Side-chain swaps in a minibinder against a DUF4286 protein

Target, a DUF4286 domain-containing protein from Flavobacteriales: MRQISFNRRSNRILYNITISLEARIFPEWLAFMKENHIPKVFETGCFSGYKICRIIDESTKNYSVSLQYFAVNEEKFRLYSKEFAPSLQMEYSVRFGSNAPAFTTVLHALEEGEIASEIEPSKN

Starting binder, 85 residues: SRRIARILLRIYRDLLRAFERFVPLDRYSEETLLTRIRQIAYLQYQIEERARENPEFAEELRAMYGEALRFLREVIRAYREKRRR

Here is the predicted structure of the unmutated complex.
């Protein structure tokens, strides 16, 4: 039987938000998120980081983005969901609810890892 | 806790300011006004719950409740005027 070391980080909660918007709105949306909204989310102490990605979909002209918050742990995510999410979701909705509607997906990271780079052959 | 309440106070203030920017109300659709009514009512519920849980901040939270109530009354009046046709 091989020894298996379970990575506790594989149980991390990812709070993913998919946003649909027109490309011309994106600079204003990004400014609001970075300058006003995301800082308030992090002041809660419930998340350790975030990532904003453009969703690449060649079949449509929509400009969709994924905003992922990395929860500190499951307990902190439950605290966020209970105490802060209603008011912060409302803040977003008041500003962008019709122009950049958002859809939330909660993910449990089950496994993560990296592949070791192959050693490049010597060029003689 | 005291930290949670302090963070929520800032969020609630920003929400109240955002609601103030929705004037004049007659430019908004019936559906938008109804959505605002629901949002303000939910905010009032949250504020009242927090005031009960956090006596230290209760005076400020109750002042915010009163401000939200004034906005709610204005939005309800505008909503009724839209429906009067």
């Amino acid at each position: 039987m091989r020894q298996i070391s379970f990575n506790r980080r594989s149980n991390r909660i990812l709070y993913n938000i998919t946003i649909s918007l027109e490309a011309r709105i994106f600079p204003e949306w990004l400014a609001f998120m970075k300058e006003n909204h995301i800082p308030k989310v992090f002041e809660t102490g419930c998340f350790s980081g975030y990532k904003i990605c453009r969703i690449i979909d060649e079949s449509t002209k929509n400009y969709s983005v994924s905003l992922q918050y990395f929860a500190v742990n499951e307990e902190k995510f439950r605290l966020y969901s209970k105490e802060f999410a209603p008011s912060l979701q409302m803040e977003y909705s008041v500003r962008f609810g019709s122009n950049a509607p958002a859809f939330t997906t909660v993910l449990h990271a089950l496994e993560e890892g990296e592949i070791a780079s192959e050693i490049e052959p010597s060029k003689n | 806790s005291r930290r949670i309440a302090r963070i929520l106070l800032r969020i609630y203030r920003d929400l109240l300011r955002a609601f103030e920017r929705f004037v004049p109300l007659d430019r908004y659709s019936e559906e938008t006004l109804l959505t605002r009514i629901r949002q303000i009512a939910y905010l009032q519920y949250q504020i009242e719950e927090r005031a009960r849980e956090n006596p230290e901040f209760a005076e400020e939270l109750r002042a915010m409740y009163g401000e939200a109530l004034r906005f709610l009354r204005e939005v309800i009046r505008a909503y009724r005027e839209k429906r009067r046709r």

The site is mostly helical. It runs from the target's Lys40, Glu43 and Thr44 across Glu83, Phe84, Pro86, Ser87, Leu88, Met90 and Glu91 to Val94 and Arg95. The binder lays its first two helices against it, with nonpolar contacts flanked by salt bridges.

All structures and outcomes here are predictions and may not match real binding. Each mutant is compared with the parent sequence, meaning the best design so far. Swaps come in pairs, so their individual effects can only be inferred.

1. With I4T and I11V, the mutant underperforms in silico. On helix 1, Thr4 keeps the target's Phe84 but loses the contact Ile4 makes with Glu83, while Val11 still meets target Ser87 and Leu88. Both side chains are smaller, so they probably bury less surface.

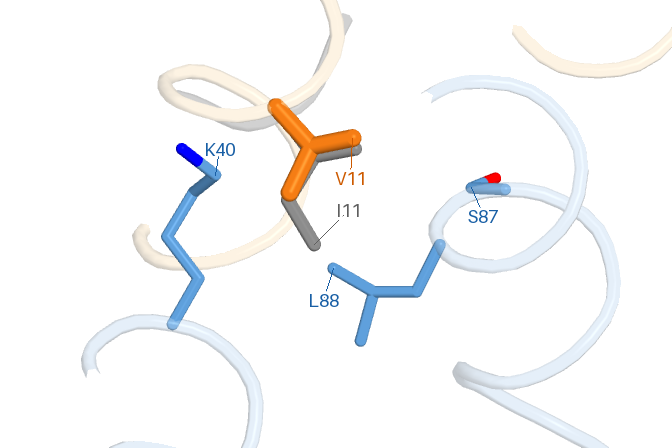
I11V beside target Lys40, Ser87 and Leu88, with the old side chain gray, the new one orange and target residues blue. These views use one predicted model apiece and draw its polar contacts as dashes; the text follows the consensus of the predictions, so the two can differ.

2. The R3K and L8F mutant also underperforms. The binder's Arg3 hydrogen-bonds to the target backbone at Glu43 and Thr44, whereas Lys3, with the same charge but no guanidinium group, finds no lasting partner. Phe8 adds target Glu83 to the Phe84 contact of Leu8, but binder Ile4 loses Glu83, and binder Arg21 nears the like-charged target Arg95.

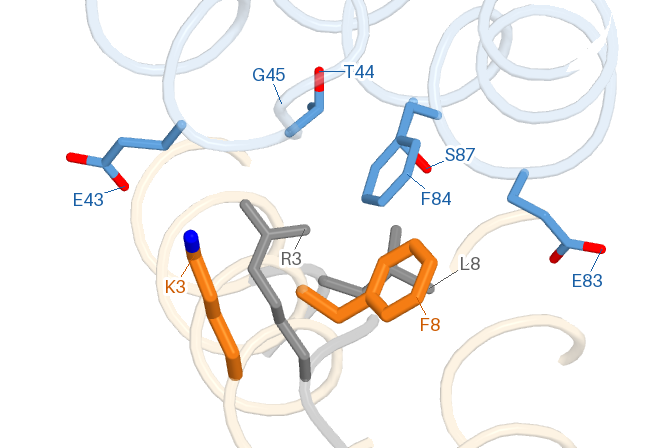
L8F and R3K with target Glu43, Thr44, Glu83 and Phe84.

3. D14K with L15Y underperforms by a wide margin, and no reliable complex is predicted. In the parent, Asp14 pairs with the target's Lys40, despite lying near Glu91, and Leu15 rests on target Met90 and Glu91. Reversing the charge may repel Lys40, and tyrosine may be too bulky.

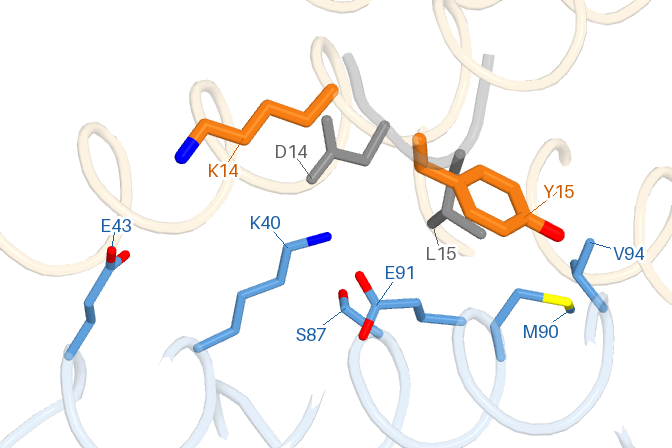
L15Y and D14K near target Lys40, Met90 and Glu91.

4. Pairing L15S with Q39E underperforms badly, leaving the binder's placement uncertain. Leu15 and, from helix 2, Gln39 both normally cover the target's Met90. A small hydroxyl and a negative charge are plausibly poor partners for that greasy side chain.

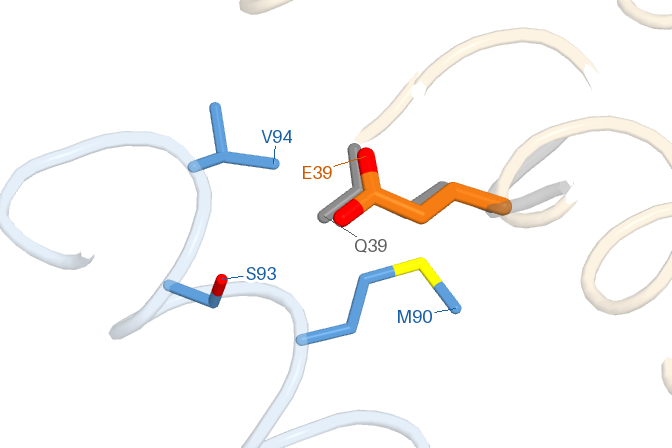
Q39E, laid onto the parent's pose, with target Met90, Ser93 and Val94.

5. I7N and Y12S together underperform severely, and the docking becomes unreliable. The parent's Ile7 sits against target Phe84, while Tyr12 only grazes target Ser87. Putting a polar amide where a hydrocarbon meets an aromatic ring seems the likelier problem.

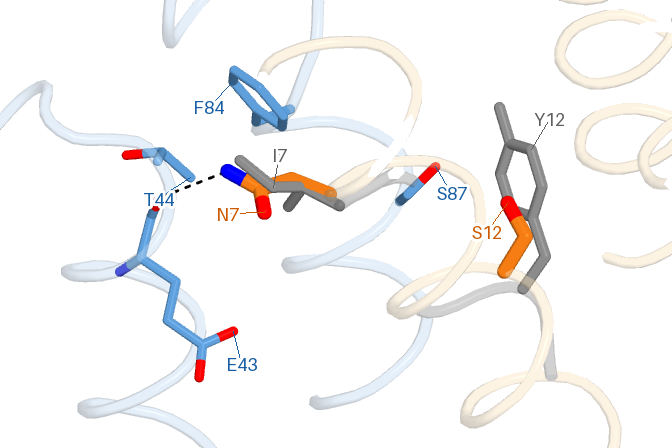
I7N and Y12S near target Phe84 and Ser87.

6. The mutant carrying R10Q and F19L underperforms. Neutral Gln10 cannot replace the salt bridge from Arg10 to the target's Glu43, which may explain the decline. Leu19 keeps the contact Phe19 has with target Val94, and binder Tyr12 settles onto target Ser87.

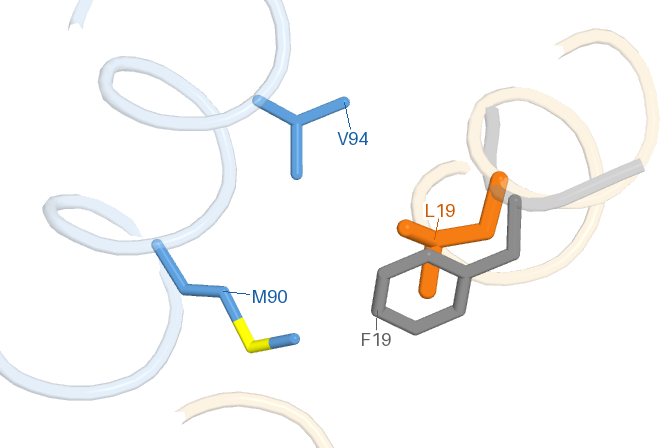
F19L beside target Met90 and Val94.

7. I7M plus Q39T underperforms heavily. Met7 reaches beyond target Phe84 to Glu43 and Thr44, and Thr39, like the glutamine, touches target Met90. However, binder Arg3 loses its hydrogen bond to the target's Thr44 backbone, perhaps displaced by the longer methionine. More contacts need not mean a better design.

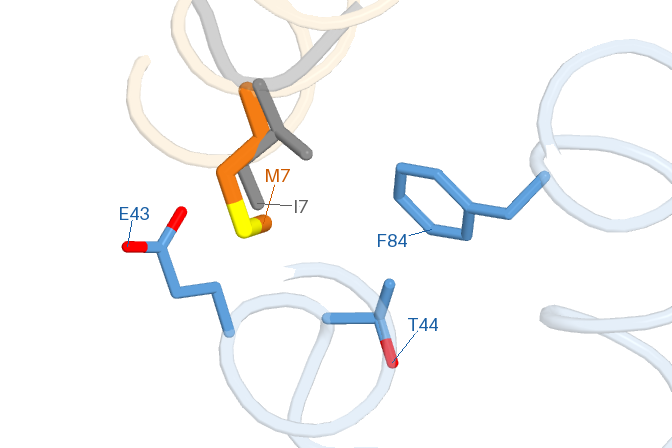
I7M with target Glu43, Thr44 and Phe84.

8. Swaps I7G and L8I underperform drastically, with no dependable binding mode. Ile7 and Leu8 share the target's Phe84 in the parent. Glycine removes one of those side chains and tends to destabilize helices, making it the stronger suspect.

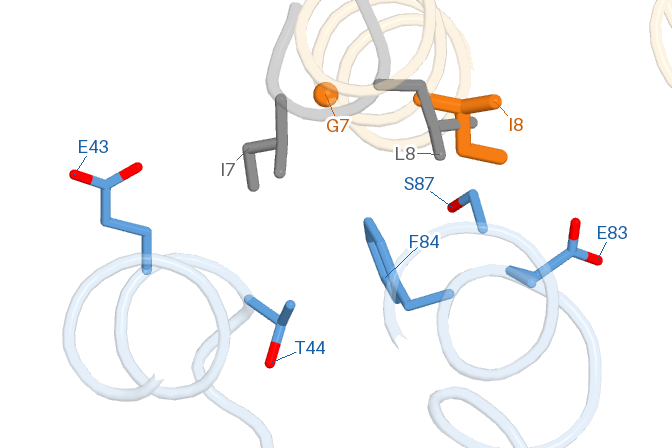
L8I and I7G around target Phe84.

9. With R36S and R50V, both on helix 2, the mutant underperforms sharply. Arg36 merely brushes target Val94, but Arg50 forms a salt bridge with target Glu83, and neither replacement holds a contact. Binder Arg3 again lets go of target Thr44. Binder Tyr12 and Phe19 gain target Ser87 and Met90 respectively, apparently too little to compensate.

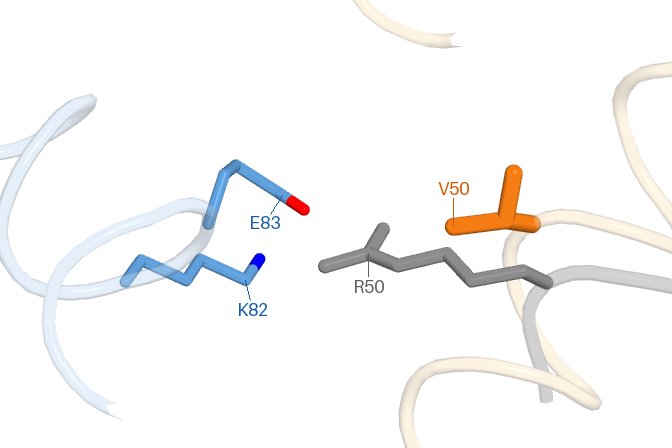
R50V near target Lys82 and Glu83.

10. The Y12I and Y42F mutant underperforms greatly. Position 12 still only skims target Ser87, and Phe42 keeps the tyrosine's contacts with target Pro86 and Met90. Binder Ile4 gains target Leu79 and binder Phe19 gains Met90, while Arg3 loses its bond to target Thr44. These shifts do not readily explain so large a drop.

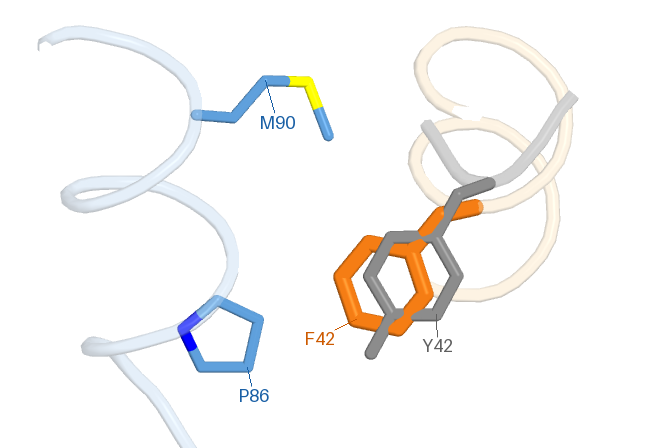
Y42F against target Pro86 and Met90.

11. Combining L15Y and R50Q underperforms by a long way and yields no trustworthy complex. Tyrosine again replaces the leucine lying on target Met90 and Glu91, while glutamine removes the charge that pairs with target Glu83. Either could be responsible.

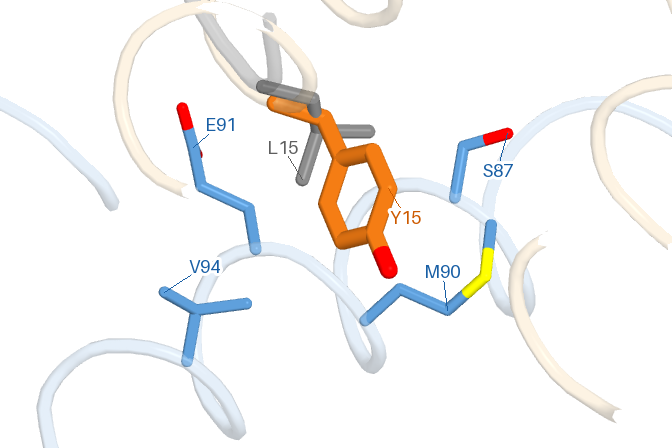
L15Y among target Ser87, Met90, Glu91 and Val94.

12. L43Y with R50H underperforms steeply. Binder position 43 hardly reaches target Met90 with either side chain. His50, shorter than arginine and usually neutral, only grazes target Glu83, and binder Ile4 loses Glu83 too. The missing salt bridge is the probable cause.

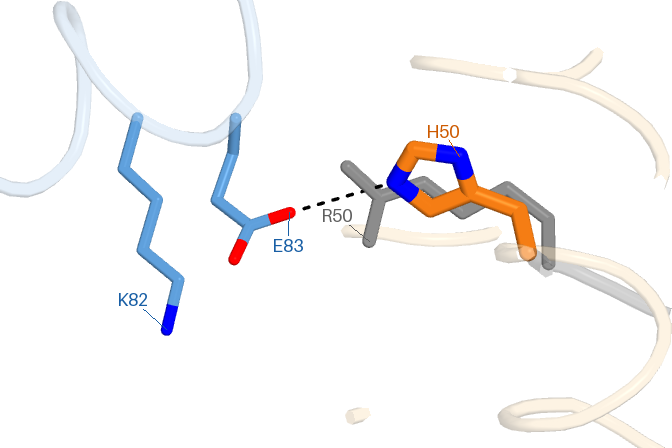
R50H near target Lys82 and Glu83.

13. The R10K and L15I mutant outperforms in silico and becomes the parent sequence. Lys10 preserves the salt bridge to target Glu43, and Ile15 keeps target Met90 and Glu91. Binder Leu43 now meets Met90 as well, suggesting a snugger fit, although binder Arg21 comes close to the like-charged target Arg95.

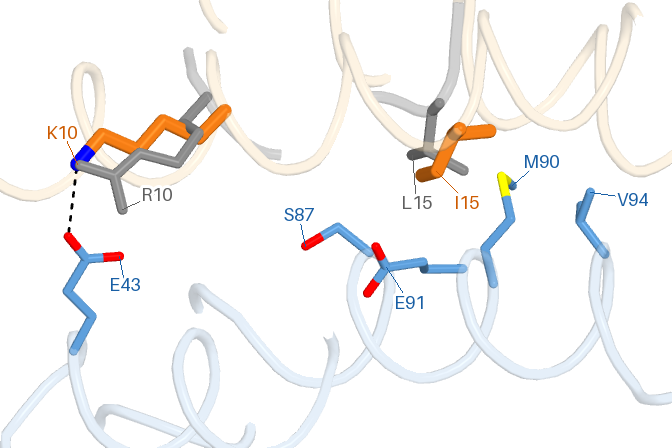
L15I and R10K with target Glu43, Met90 and Glu91.

14. Adding R21D and Q46W outperforms the parent, and both swaps carry forward. On helix 1, Asp21 turns the repulsion with target Arg95 into a salt bridge. On helix 2, where Gln46 has no lasting contact, Trp46 spreads its broad ring over target Pro86, Ser87 and Met90. Binder Ile15 gains target Ser87 and Ala18 gains target Arg95, while binder Leu43 releases Met90. Both swaps plausibly help.

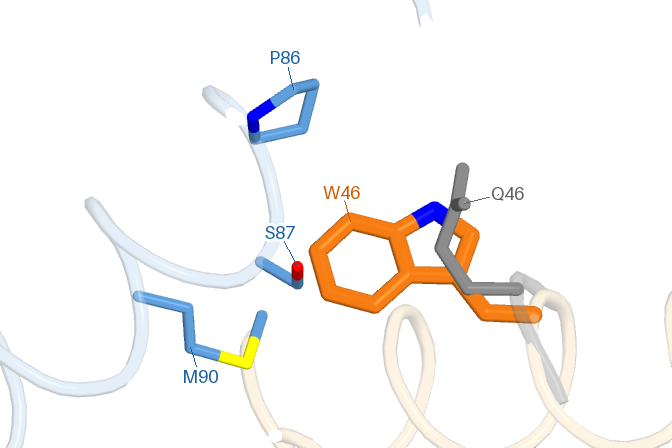
Q46W against target Pro86, Ser87 and Met90.

15. L8R and Q39F underperform dramatically, leaving no credible docked structure. Arginine brings a charge to where Leu8 meets target Phe84. The parent's Gln39 now hydrogen-bonds to target Ser93 besides touching Met90, a bond that a phenyl ring cannot make.

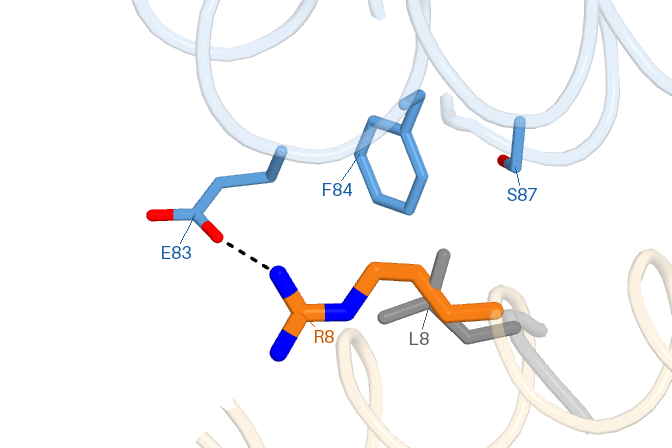
L8R near target Glu83, Phe84 and Ser87.

16. With F22L and G66D, the mutant outperforms and takes over as the parent sequence. Phe22 has by now slipped off target Val94, and Leu22 restores that contact, though binder Tyr42 loses its packing with target Met90. Position 66, on helix 3, has no steady target contact before or after, so any benefit there would be indirect, perhaps a steadier helix without glycine.

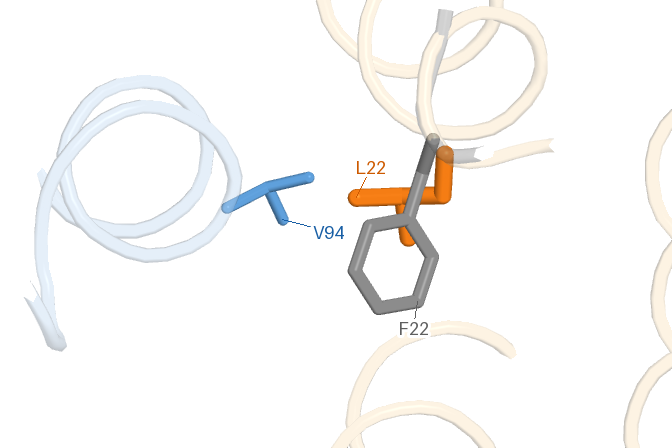
F22L beside target Val94.

17. L8V and Y42L perform about level with the parent, which stays in place. Val8 keeps target Phe84, and Leu42 rests on target Met90, which Tyr42 now scarcely reaches. Binder Arg36 gains target Val94, while binder Asp14 loses its packing against target Lys40. The gains and losses may cancel.

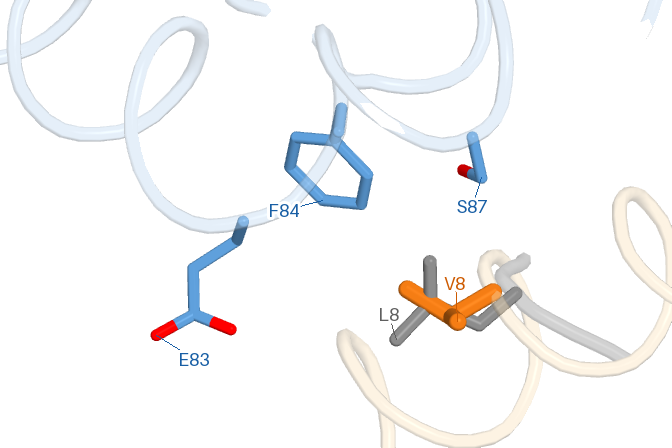
L8V near target Glu83, Phe84 and Ser87.

18. The I15F and Q39N mutant underperforms markedly and cannot be placed reliably. A ring may crowd the space Ile15 fills among target Ser87, Met90 and Glu91. Asparagine, one carbon shorter than glutamine, may fall short of target Ser93 and Met90.

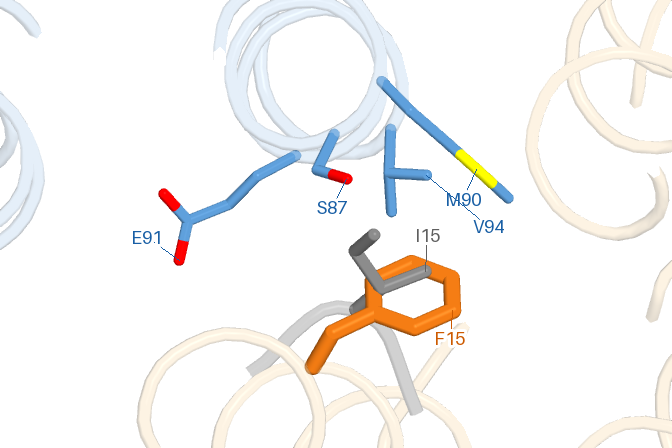
I15F among target Ser87, Met90, Glu91 and Val94.

The best design overall is mutant 16, carrying R10K, L15I, R21D, F22L, Q46W and G66D. It far outperforms the starting binder in silico, and its interface is predicted with confidence.

Final sequence: SRRIARILLKIYRDILRAFEDLVPLDRYSEETLLTRIRQIAYLQYWIEERARENPEFAEELRAMYDEALRFLREVIRAYREKRRR

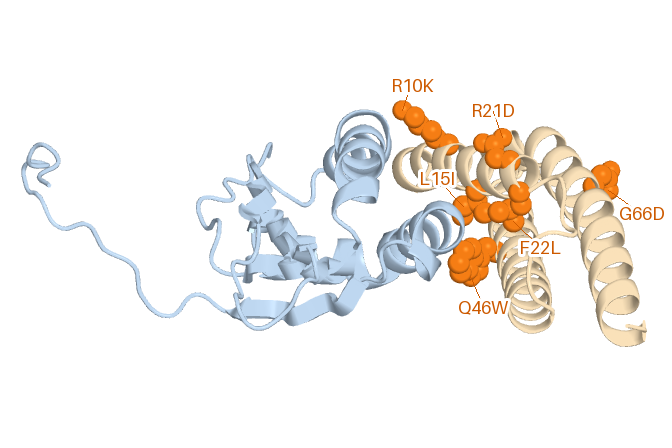
The whole final complex, with the target pale blue, the binder pale orange and side chains that differ from the start as orange spheres.

For this target, the predictions favor a nonpolar stripe along the binder's first helix. Ile4, Ile7 and Leu8 surround target Phe84, with valine apparently tolerated at position 8, and Ile11 covers target Ser87 and Leu88. Position 15 suits a medium aliphatic side chain against target Met90 and Glu91, while Ala18, Phe19 and Leu22 enclose target Val94. From helix 2, the favored partners are a broad Trp46 over target Pro86, Ser87 and Met90, and Gln39 for Met90 and Ser93.

Around this core, the predictions favor matched charges: binder Lys10 or Arg10 with target Glu43, Asp14 with target Lys40, Asp21 with target Arg95, and Arg50 with target Glu83. The binder's Arg3 secures one end through the target backbone at Glu43 and Thr44.

Although no swap is tested alone, the patterns argue against aromatics or serine at binder position 15, polar or charged residues facing target Phe84, and removing an existing salt bridge. Every mutant that replaces Ile7, Gln39 or Arg50 underperforms by a wide margin, so the predictions favor keeping all three.